# Mutating a nanobody against abasic site processing protein

Target, abasic site processing protein: MCGRYTLTVTLDELMVHFYSSLSGSVRHQPRFNISPSQTVLAVINDGVHNRIGPLKWGLIPSWSKDDKTALANARAETLKDKPAFKVPFARKRCLIPADSFFEWKKTEAGKQPMRIMLKSGKLFSMAGLYETWIAPDGQKINSCTIITTTANSLVAGIHHRMPVILSPQDEAVWLNRNIHDPEAALMPLLKPYPAEEMKAYPVPSLVGNARNDVPECIQQLAP

Starting nanobody: QLQLQESGPGLVKPSETLSLTCTVSGGSIDLDDYVWGWIRQPPGKGLEWIGHIYSFDRKLYNPSLENRVTISVDTSKNQFSLKLSSVTAADTAVYYCARGPEDGDLRDANEFDYRGQGTLVTVSS

This is the structural model for those sequences.
């Protein structure tokens, strides 16, 4: 699964990149070790404007009886047929901004965490779905999941799955609420990002503990 | 090919702890992309989800059992286990260990993609 990522850019950089306004009172500081169950920033289109707002990472299906099933990922290959994702795919799509993600490479000595990012070092969007769950007492939880696909040739040397990363052109298509046939228009977007535009490097093992949200999590280890 | 095999005592006395081990062969326990769990089938009844474990040591248990159940993993032995305390005759069942995709609703036992052959555990004095 895609279970760890970073968002180290400023809130202003996010607003410029997505031509967006804030959804209410949004706070953001650089984050170096984002994990499931945490609140994350997401971009949605409300029909007119892009908006940046908070979602809990771990999608809770709208029909769930409790908040204990929280789905951090949705596999692109099967999401259109799964009850948890079918409606969100049609109607509740979001972008999840990041500047890198982590995966653990299996080695003879154990697992080596790797930071995976664009060669440009630039911000990118992971394709996401969101949902609103209403508890029996009326409390609302807004949550999201990150869509995954098969790894490209770079990431395959580390892990067999990767997040769906959208090009800037595809971001607008993904957020478009007026798509007549979502399956035909959107499924082709859920593909591995080009390996030649990405890079990866080893990072310190302290990133393994999700409580370590520090710049050292992205420190490149010497060869 | 991946194989799952249950092991443990087939007879447990009331009020004691049922303890089962699932040994995984032909692959490793991968908590990043899969969930690993236990289901059971009481005599004459359908499959019942017991619980599962997945990434970051997160565990979900059937609410009807959650006060009595513990699932744990030992990646060094490529095994995971079930402990169910304070058993009664109602806990007599065939117990299966299973694997499913990380994005499945594993409260539906049909979403497991690999399953052991099962082991009968009888609770009897």
């Amino acid at each position: 699964m895609c279970g760890r990522y970073t968002l180290t850019v400023t809130l202003d950089e996010l607003m410029v990149h997505f031509y967006s306004s804030l959804s209410g009172s949004v706070r953001h500081q650089p984050r170096f070790n984002i994990s499931p169950s945490q609140t994350v920033l997401a971009v949605i289109n409300d029909g007119v404007h892009n908006r940046i707002g908070p979602l809990k990472w771990g999608l809770i299906p709208s029909w769930s009886k409790d908040d204990k099933t929280a789905l951090a990922n949705a596999r692109a290959e099967t999401l259109k047929d799964k009850p948890a994702f079918k409606v969100p795919f049609a109607r509740k799509r979001c972008l999840i901004p990041a500047d890198s993600f982590f995966e653990w490479k299996k080695t003879e000595a154990g697992k080596q965490p790797m930071r995976i990012m664009l060669k440009s070092g630039k911000l990118f969007s992971m394709a996401g779905l969101y949902e609103t769950w209403i508890a029996p007492d009326g409390q609302k939880i807004n949550s999201c999941t990150i869509i995954t696909t098969t790894a490209n040739s770079l990431v395959a040397g580390i892990h067999h799955r990767m997040p769906v990363i959208l090009s800037p052109q595809d971001e607008a298509v993904w957020l478009n609420r007026n798509i007549h046939d979502p399956e035909a228009a959107l499924m082709p977007l859920l593909k591995p990002y080009p390996a030649e535009e990405m890079k990866a490097y080893p990072v310190p093992s302290l990133v393994g503990n999700a409580r370590n949200d520090v710049p050292e999590c992205i420190q490149q280890l010497a060869p | 090919q991946l194989q799952l095999q249950e092991s443990g005592p087939g007879l447990v006395k009331p009020s004691e702890t049922l303890s089962l081990t699932c040994t995984v062969s032909g692959g490793s326990i991968d908590l990043d992309d899969y969930v690993w769990g236990w289901i059971r089938q009481p005599p004459g009844k359908g499959l019942e989800w017991i619980g599962h474990i997945y990434s970051f040591d997160r565990k979900l248990y059937n609410p009807s059992l959650e006060n009595r159940v513990t699932i744990s993993v030992d990646t060094s032995k490529n095994q995971f286990s079930l402990k169910l305390s304070s058993v009664t005759a109602a806990d007599t069942a065939v117990y299966y260990c299973a694997r499913g995709p990380e994005d499945g609703d594993l409260r539906d036992a049909n979403e497991f993609d690999y399953r052991g052959q099962g082991t009968l555990v009888t609770v009897s004095s």

All structures and outcomes here were predicted by computer, and none was tested experimentally.

## Round 1: L60Y

L60Y raised predicted affinity sharply and became the current lead. In the binder's CDR2 loop, Leu60 had rested against target Lys68, whereas tyrosine also reached Thr69 and Ala70, probably because its broad ring covered more of that loop. Nearby, binder His52 gained a hydrogen bond to target Thr69 and binder Tyr54 met target Leu71, although binder Asp33 lost hydrogen bonds.

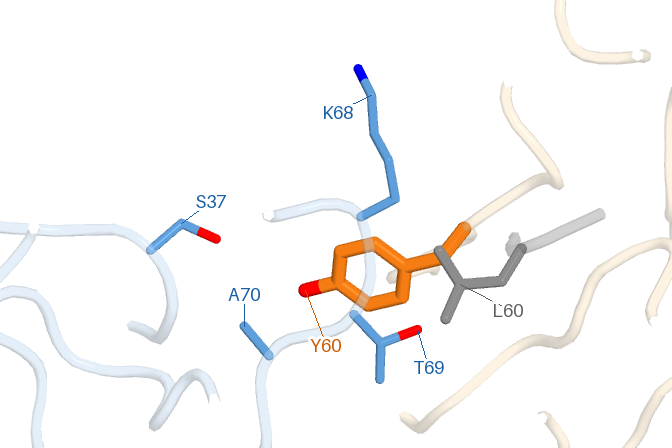
L60Y, with the old side chain gray, the new one orange, and target Ser37, Lys68, Thr69 and Ala70 blue. These views use one predicted model apiece and draw its polar contacts as dashes; a bond that most other predictions lack is treated as absent in the text.

## Round 2: Y54F+F56Y+E102L

Y54F+F56Y+E102L was predicted to destabilize the complex severely, leaving no reliable binding mode. In CDR2, Tyr54 had contacted target Thr69 and Leu71, and binder Phe56 had lain against the target's N-terminus and Trp104. In CDR3, leucine could not replace Glu102's salt bridge to target Arg75, a plausible cause that this combination did not isolate.

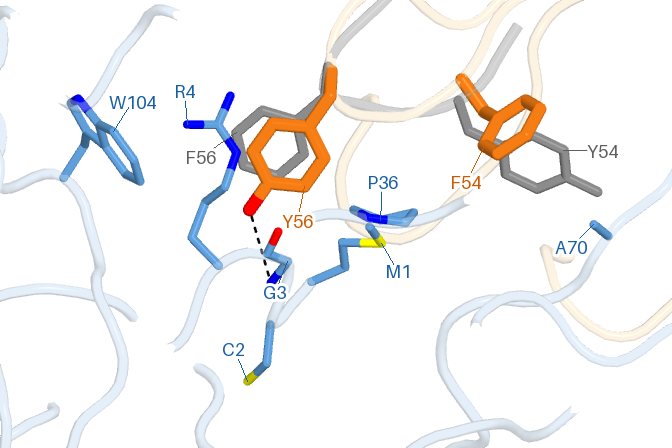
F56Y and Y54F with target Met1, Gly3, Arg4, Ala70 and Trp104.

## Round 3: D108N

With D108N, predicted affinity was essentially unchanged, and the current lead stayed. Asp108 in CDR3 had no stable partner, and asparagine only grazed target Trp63, while binder Arg107 gained packing against target Thr69. The negative charge seemed dispensable.

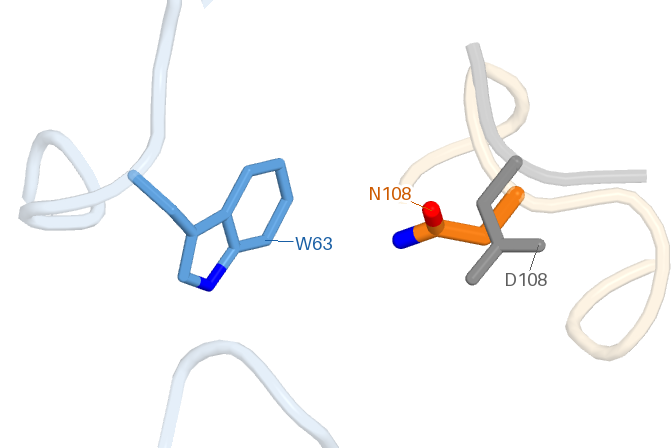
D108N beside target Trp63.

## Round 4: D108G

D108G lowered predicted affinity and was dropped. Neither residue held a lasting contact, yet binder His52 and Tyr60 lost their interactions with target Thr69, and binder Tyr54 left target Leu71. Binder Asp33 regained a hydrogen bond to target Arg75. Since asparagine was tolerated, glycine's flexibility was a likelier cause than the missing charge.

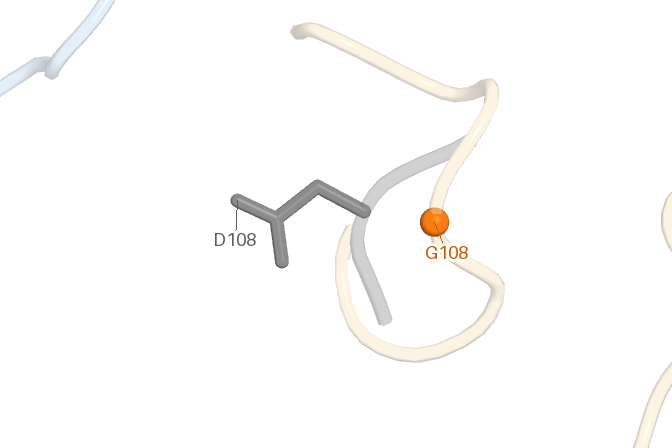
D108G, with no target residue near enough to draw.

## Round 5: Y60L+G104P+R107P

Predicted affinity fell steeply with Y60L+G104P+R107P, and the nanobody could not be placed with confidence. The variant gave up the Tyr60 ring and removed CDR3 Arg107, which had hydrogen-bonded to target Ser64 and paired with target Asp66. Binder Gly104 had made only glancing contact, but the prolines may also have distorted CDR3.

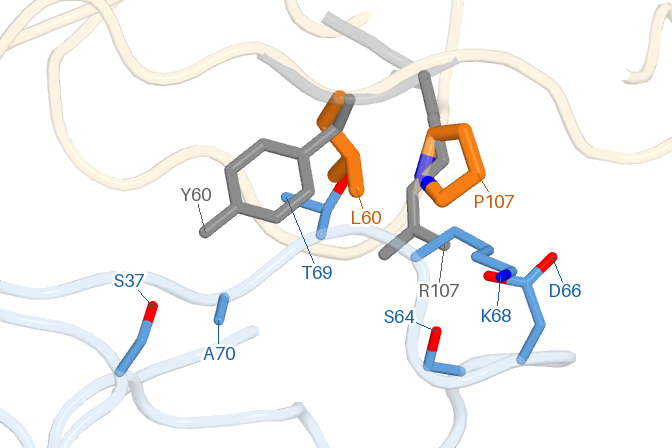
Y60L and R107P overlaid on the earlier design's pose, with target Ser64, Asp66, Lys68 and Thr69.

## Round 6: E111W

The E111W variant was predicted to bind far more weakly, with no dependable pose. Glu111 in CDR3 had formed a salt bridge with Lys82 in a target loop. Bulky, neutral tryptophan could not complement that charge, suggesting that the pairing mattered.

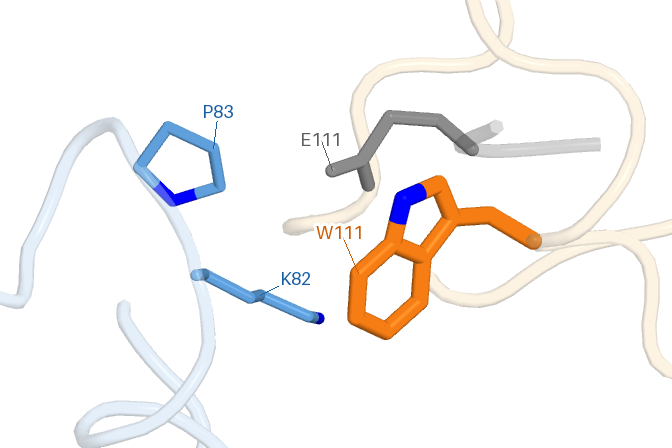
E111W near target Lys82 and Pro83.

## Round 7: R58F

R58F caused a large decrease in predicted affinity. Arg58 in CDR2 had leaned on target Pro36, and no trustworthy arrangement emerged with phenylalanine. Aromatic rings often pack well against proline, so this contact alone did not explain the loss.

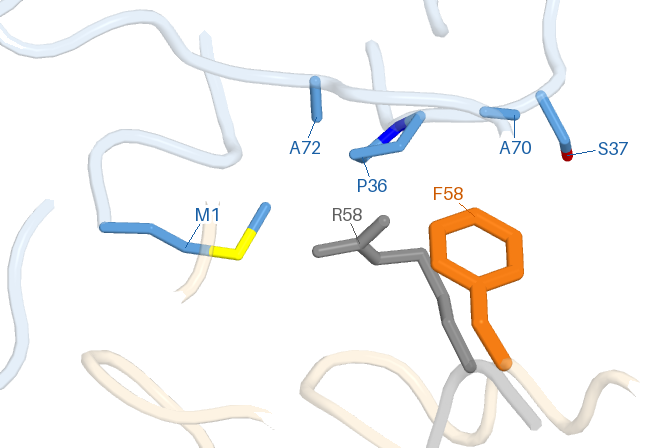
R58F with target Met1, Pro36, Ser37, Ala70 and Ala72.

## Round 8: Y54L+D105G+R107K

Y54L+D105G+R107K was predicted to destabilize the complex greatly, and its placement became uncertain. The binder lost the Tyr54 ring that had met target Thr69 and Leu71, along with Asp105, which had only brushed the target. Lysine kept Arg107's charge but perhaps not its reach toward target Ser64 and Asp66. These effects could not be separated.

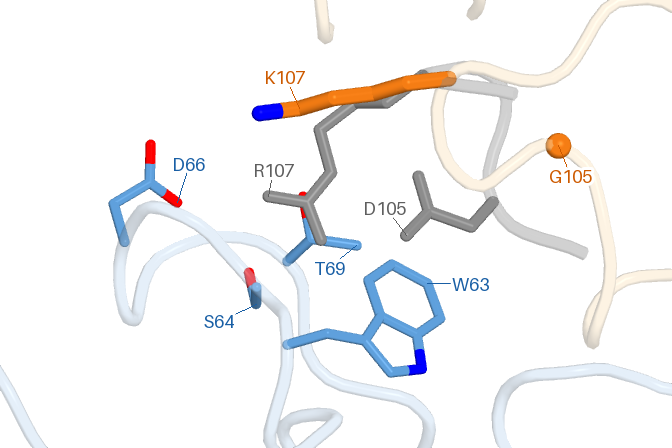
R107K and D105G with target Trp63, Ser64, Asp66 and Thr69.

## Round 9: P101L+G104A+D108N

Predicted affinity increased with P101L+G104A+D108N, and these CDR3 mutations joined L60Y in the current lead. Where binder Pro101 had scarcely reached Arg75 on a target strand, leucine packed against it. Binder Ala104, like the glycine before it, skimmed target Leu71 and Lys82, and binder Asn108 grazed target Pro83. Leucine suits arginine's hydrocarbon stem, which may explain the gain, but P101L was never tried alone.

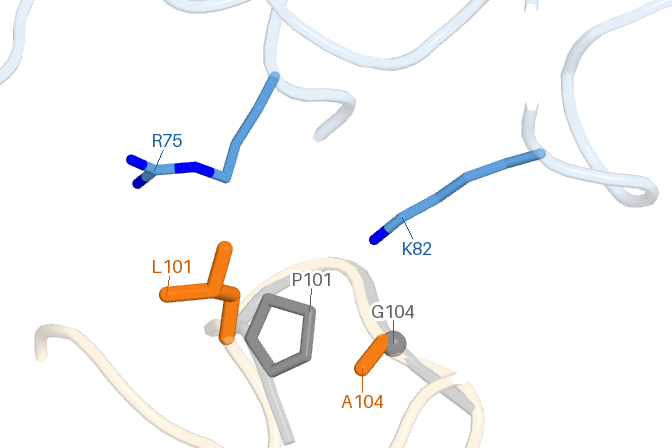
P101L and G104A beside target Arg75 and Lys82.

## Round 10: E102K

E102K sent predicted affinity far below that of the current lead. Binder Glu102 had packed against target Met1 and Arg75, forming a salt bridge with the latter. Lysine gave no credible pose, probably because it replaced attraction to the arginine with repulsion.

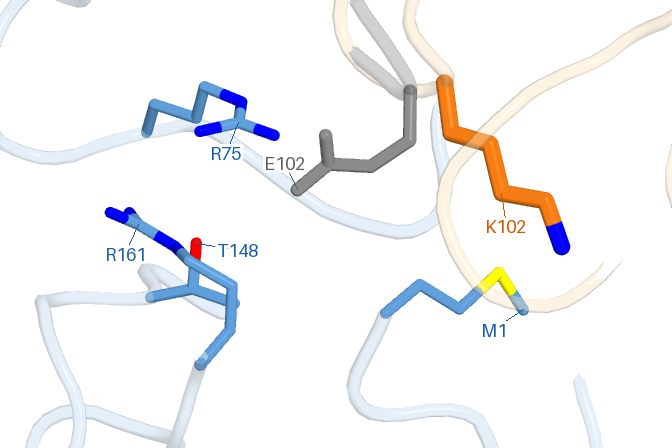
E102K with target Met1, Arg75, Thr148 and Arg161.

## Round 11: D103E+N108L

With D103E+N108L, the nanobody was predicted to bind much more weakly and had no well-defined position. Binder Asp103 had nestled against target Ala74, Arg75 and Phe85, hydrogen-bonding to the Arg75 backbone and pairing with Lys82. Glutamate kept the charge but may have been too long. Binder Asn108 had hardly touched the target, though its replacement could also have contributed.

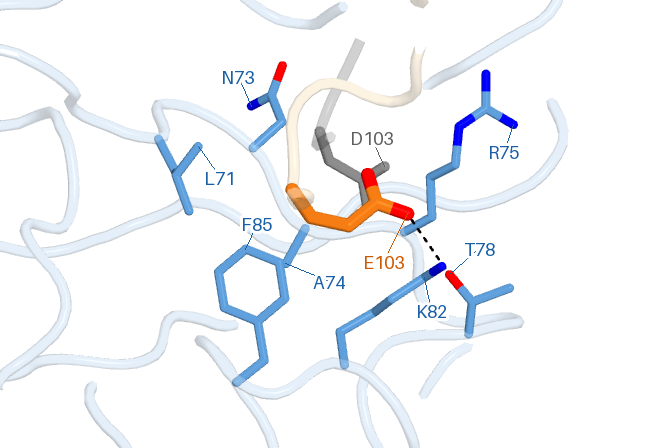
D103E among target Ala74, Arg75, Thr78, Lys82 and Phe85.

## Round 12: F56G+A109G

F56G+A109G was predicted to stabilize the complex, and both mutations entered the current lead. Binder Phe56 had contacted target Met1, Gly3 and Arg4, whereas glycine made no persistent contact. Position 109 in CDR3 had none before or after. The contacts did not explain the gain, but the ring was evidently dispensable in this combination.

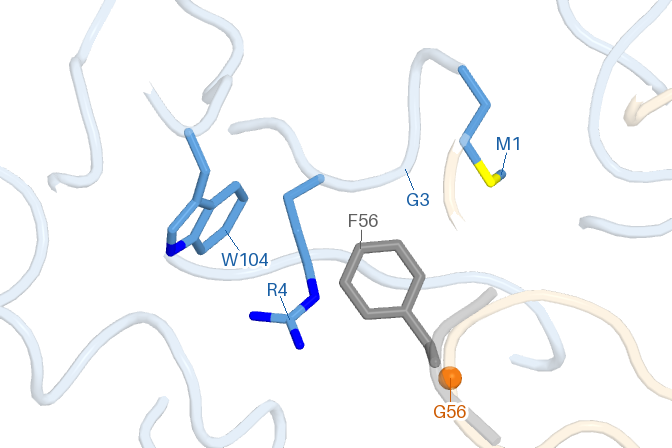
F56G with target Met1, Gly3, Arg4 and Trp104.

## Round 13: D103Y

Predicted affinity dropped sharply with D103Y, and no convincing complex was modelled. Tyrosine removed the binder carboxylate that had paired with target Lys82, and its ring probably crowded target Ala74, Arg75 and Phe85. Together with round 11, this suggested a site suited to a short acid.

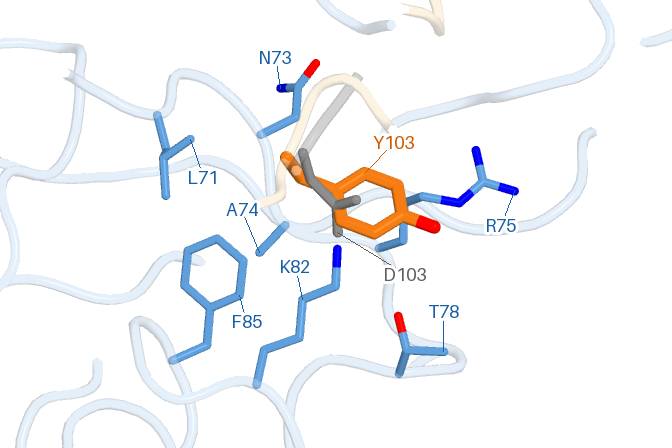
D103Y overlaid on the earlier design's pose, with target Ala74, Arg75, Lys82 and Phe85.

## Round 14: R58K+Y60E

R58K+Y60E greatly decreased predicted affinity. Binder Lys58 lost arginine's contact with target Pro36, and binder Glu60 only brushed target Lys68, where tyrosine had covered Lys68 and Thr69. Binder Tyr54 and Pro63 also lost packing, and gains such as a salt bridge from binder Asp30 to target Lys106 did not compensate. Packing seemed more useful here than an acid near Lys68, although either mutation could have been responsible.

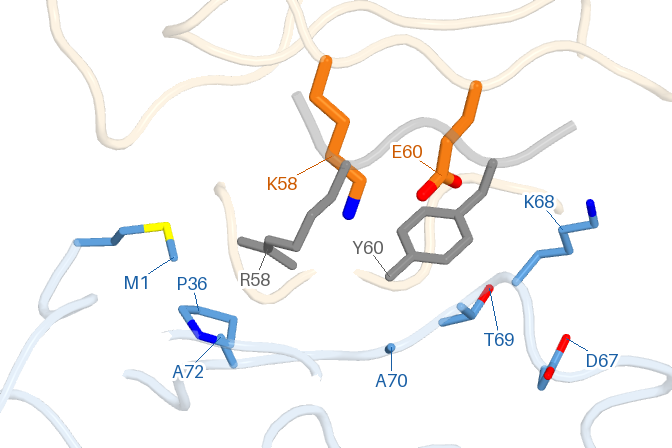
Y60E and R58K with target Pro36, Asp67, Lys68 and Thr69.

## Round 15: E102L+D103Y+D105L

E102L+D103Y+D105L was predicted to destabilize the complex heavily, leaving its geometry unresolved. It removed the CDR3 acids that had paired with target Arg75 and Lys82, plus binder Asp105, which had rested on target Thr69. D103Y alone had already been very damaging, so the leucines' effects remained unknown.

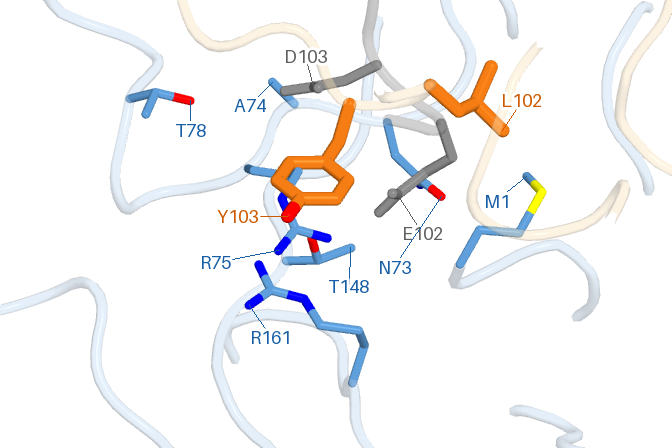
D103Y and E102L overlaid on the earlier design's pose, with target Met1, Ala74, Arg75 and Arg161.

## Round 16: S55W

The S55W variant was predicted to bind more weakly and was not kept. Ser55 in CDR2 had just reached target Met1, while tryptophan pressed against Met1, Gly3, Pro36 and Ala72. However, binder Asp32 traded its backbone hydrogen bond with Met1 for packing, and binder Arg58 and Pro63 lost their packing against target Pro36 and Lys68, respectively. The large ring may have displaced better interactions than it supplied.

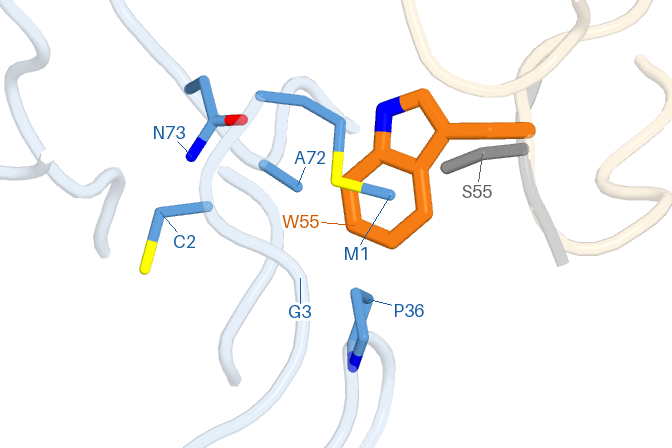
S55W with target Met1, Gly3, Pro36 and Ala72.

## The final design: F56G+L60Y+P101L+G104A+D108N+A109G

The best design came from round 12 and was predicted to bind far more tightly than the starting nanobody.

Final sequence: QLQLQESGPGLVKPSETLSLTCTVSGGSIDLDDYVWGWIRQPPGKGLEWIGHIYSGDRKYYNPSLENRVTISVDTSKNQFSLKLSSVTAADTAVYYCARGLEDADLRNGNEFDYRGQGTLVTVSS

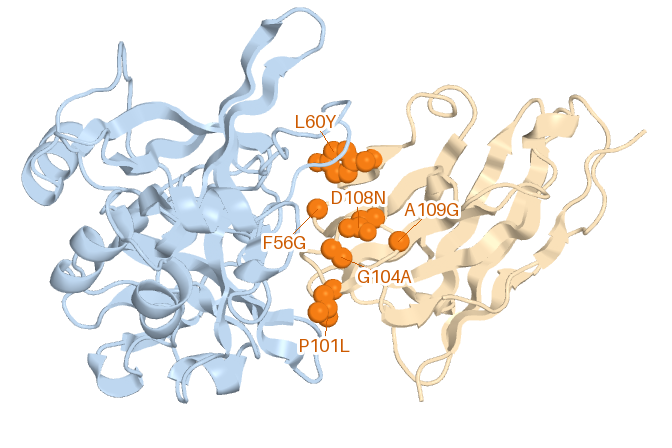
The whole final complex, with the target pale blue, the binder pale orange, and side chains that differ from the start as orange spheres.

## What this target wants from a binder

The predictions favored an acidic CDR3, with Glu102 facing target Arg75, and Asp103 and Glu111 facing target Lys82. A single mutation at each was very costly, and position 103 appeared to need aspartate's short reach. Binder Leu101 added packing against target Arg75, though its benefit was seen only in combination.

In CDR2, they favored tyrosine at 60 against the target loop around Lys68, and arginine at 58 against target Pro36. Binder Tyr54 and Arg107 also engaged the Lys68 loop but were only changed alongside other residues. In CDR1, Asp32 hydrogen-bonded to target Met1, and binder Asp33 to target His159 and His160; neither was varied.

The predictions argued against removing the acids at 102, 103 and 111, and against tryptophan at 55, phenylalanine at 58 or glycine at 108. More contact was not always better: added bulk at 55 lowered predicted affinity, while a variant lacking the ring at 56 raised it.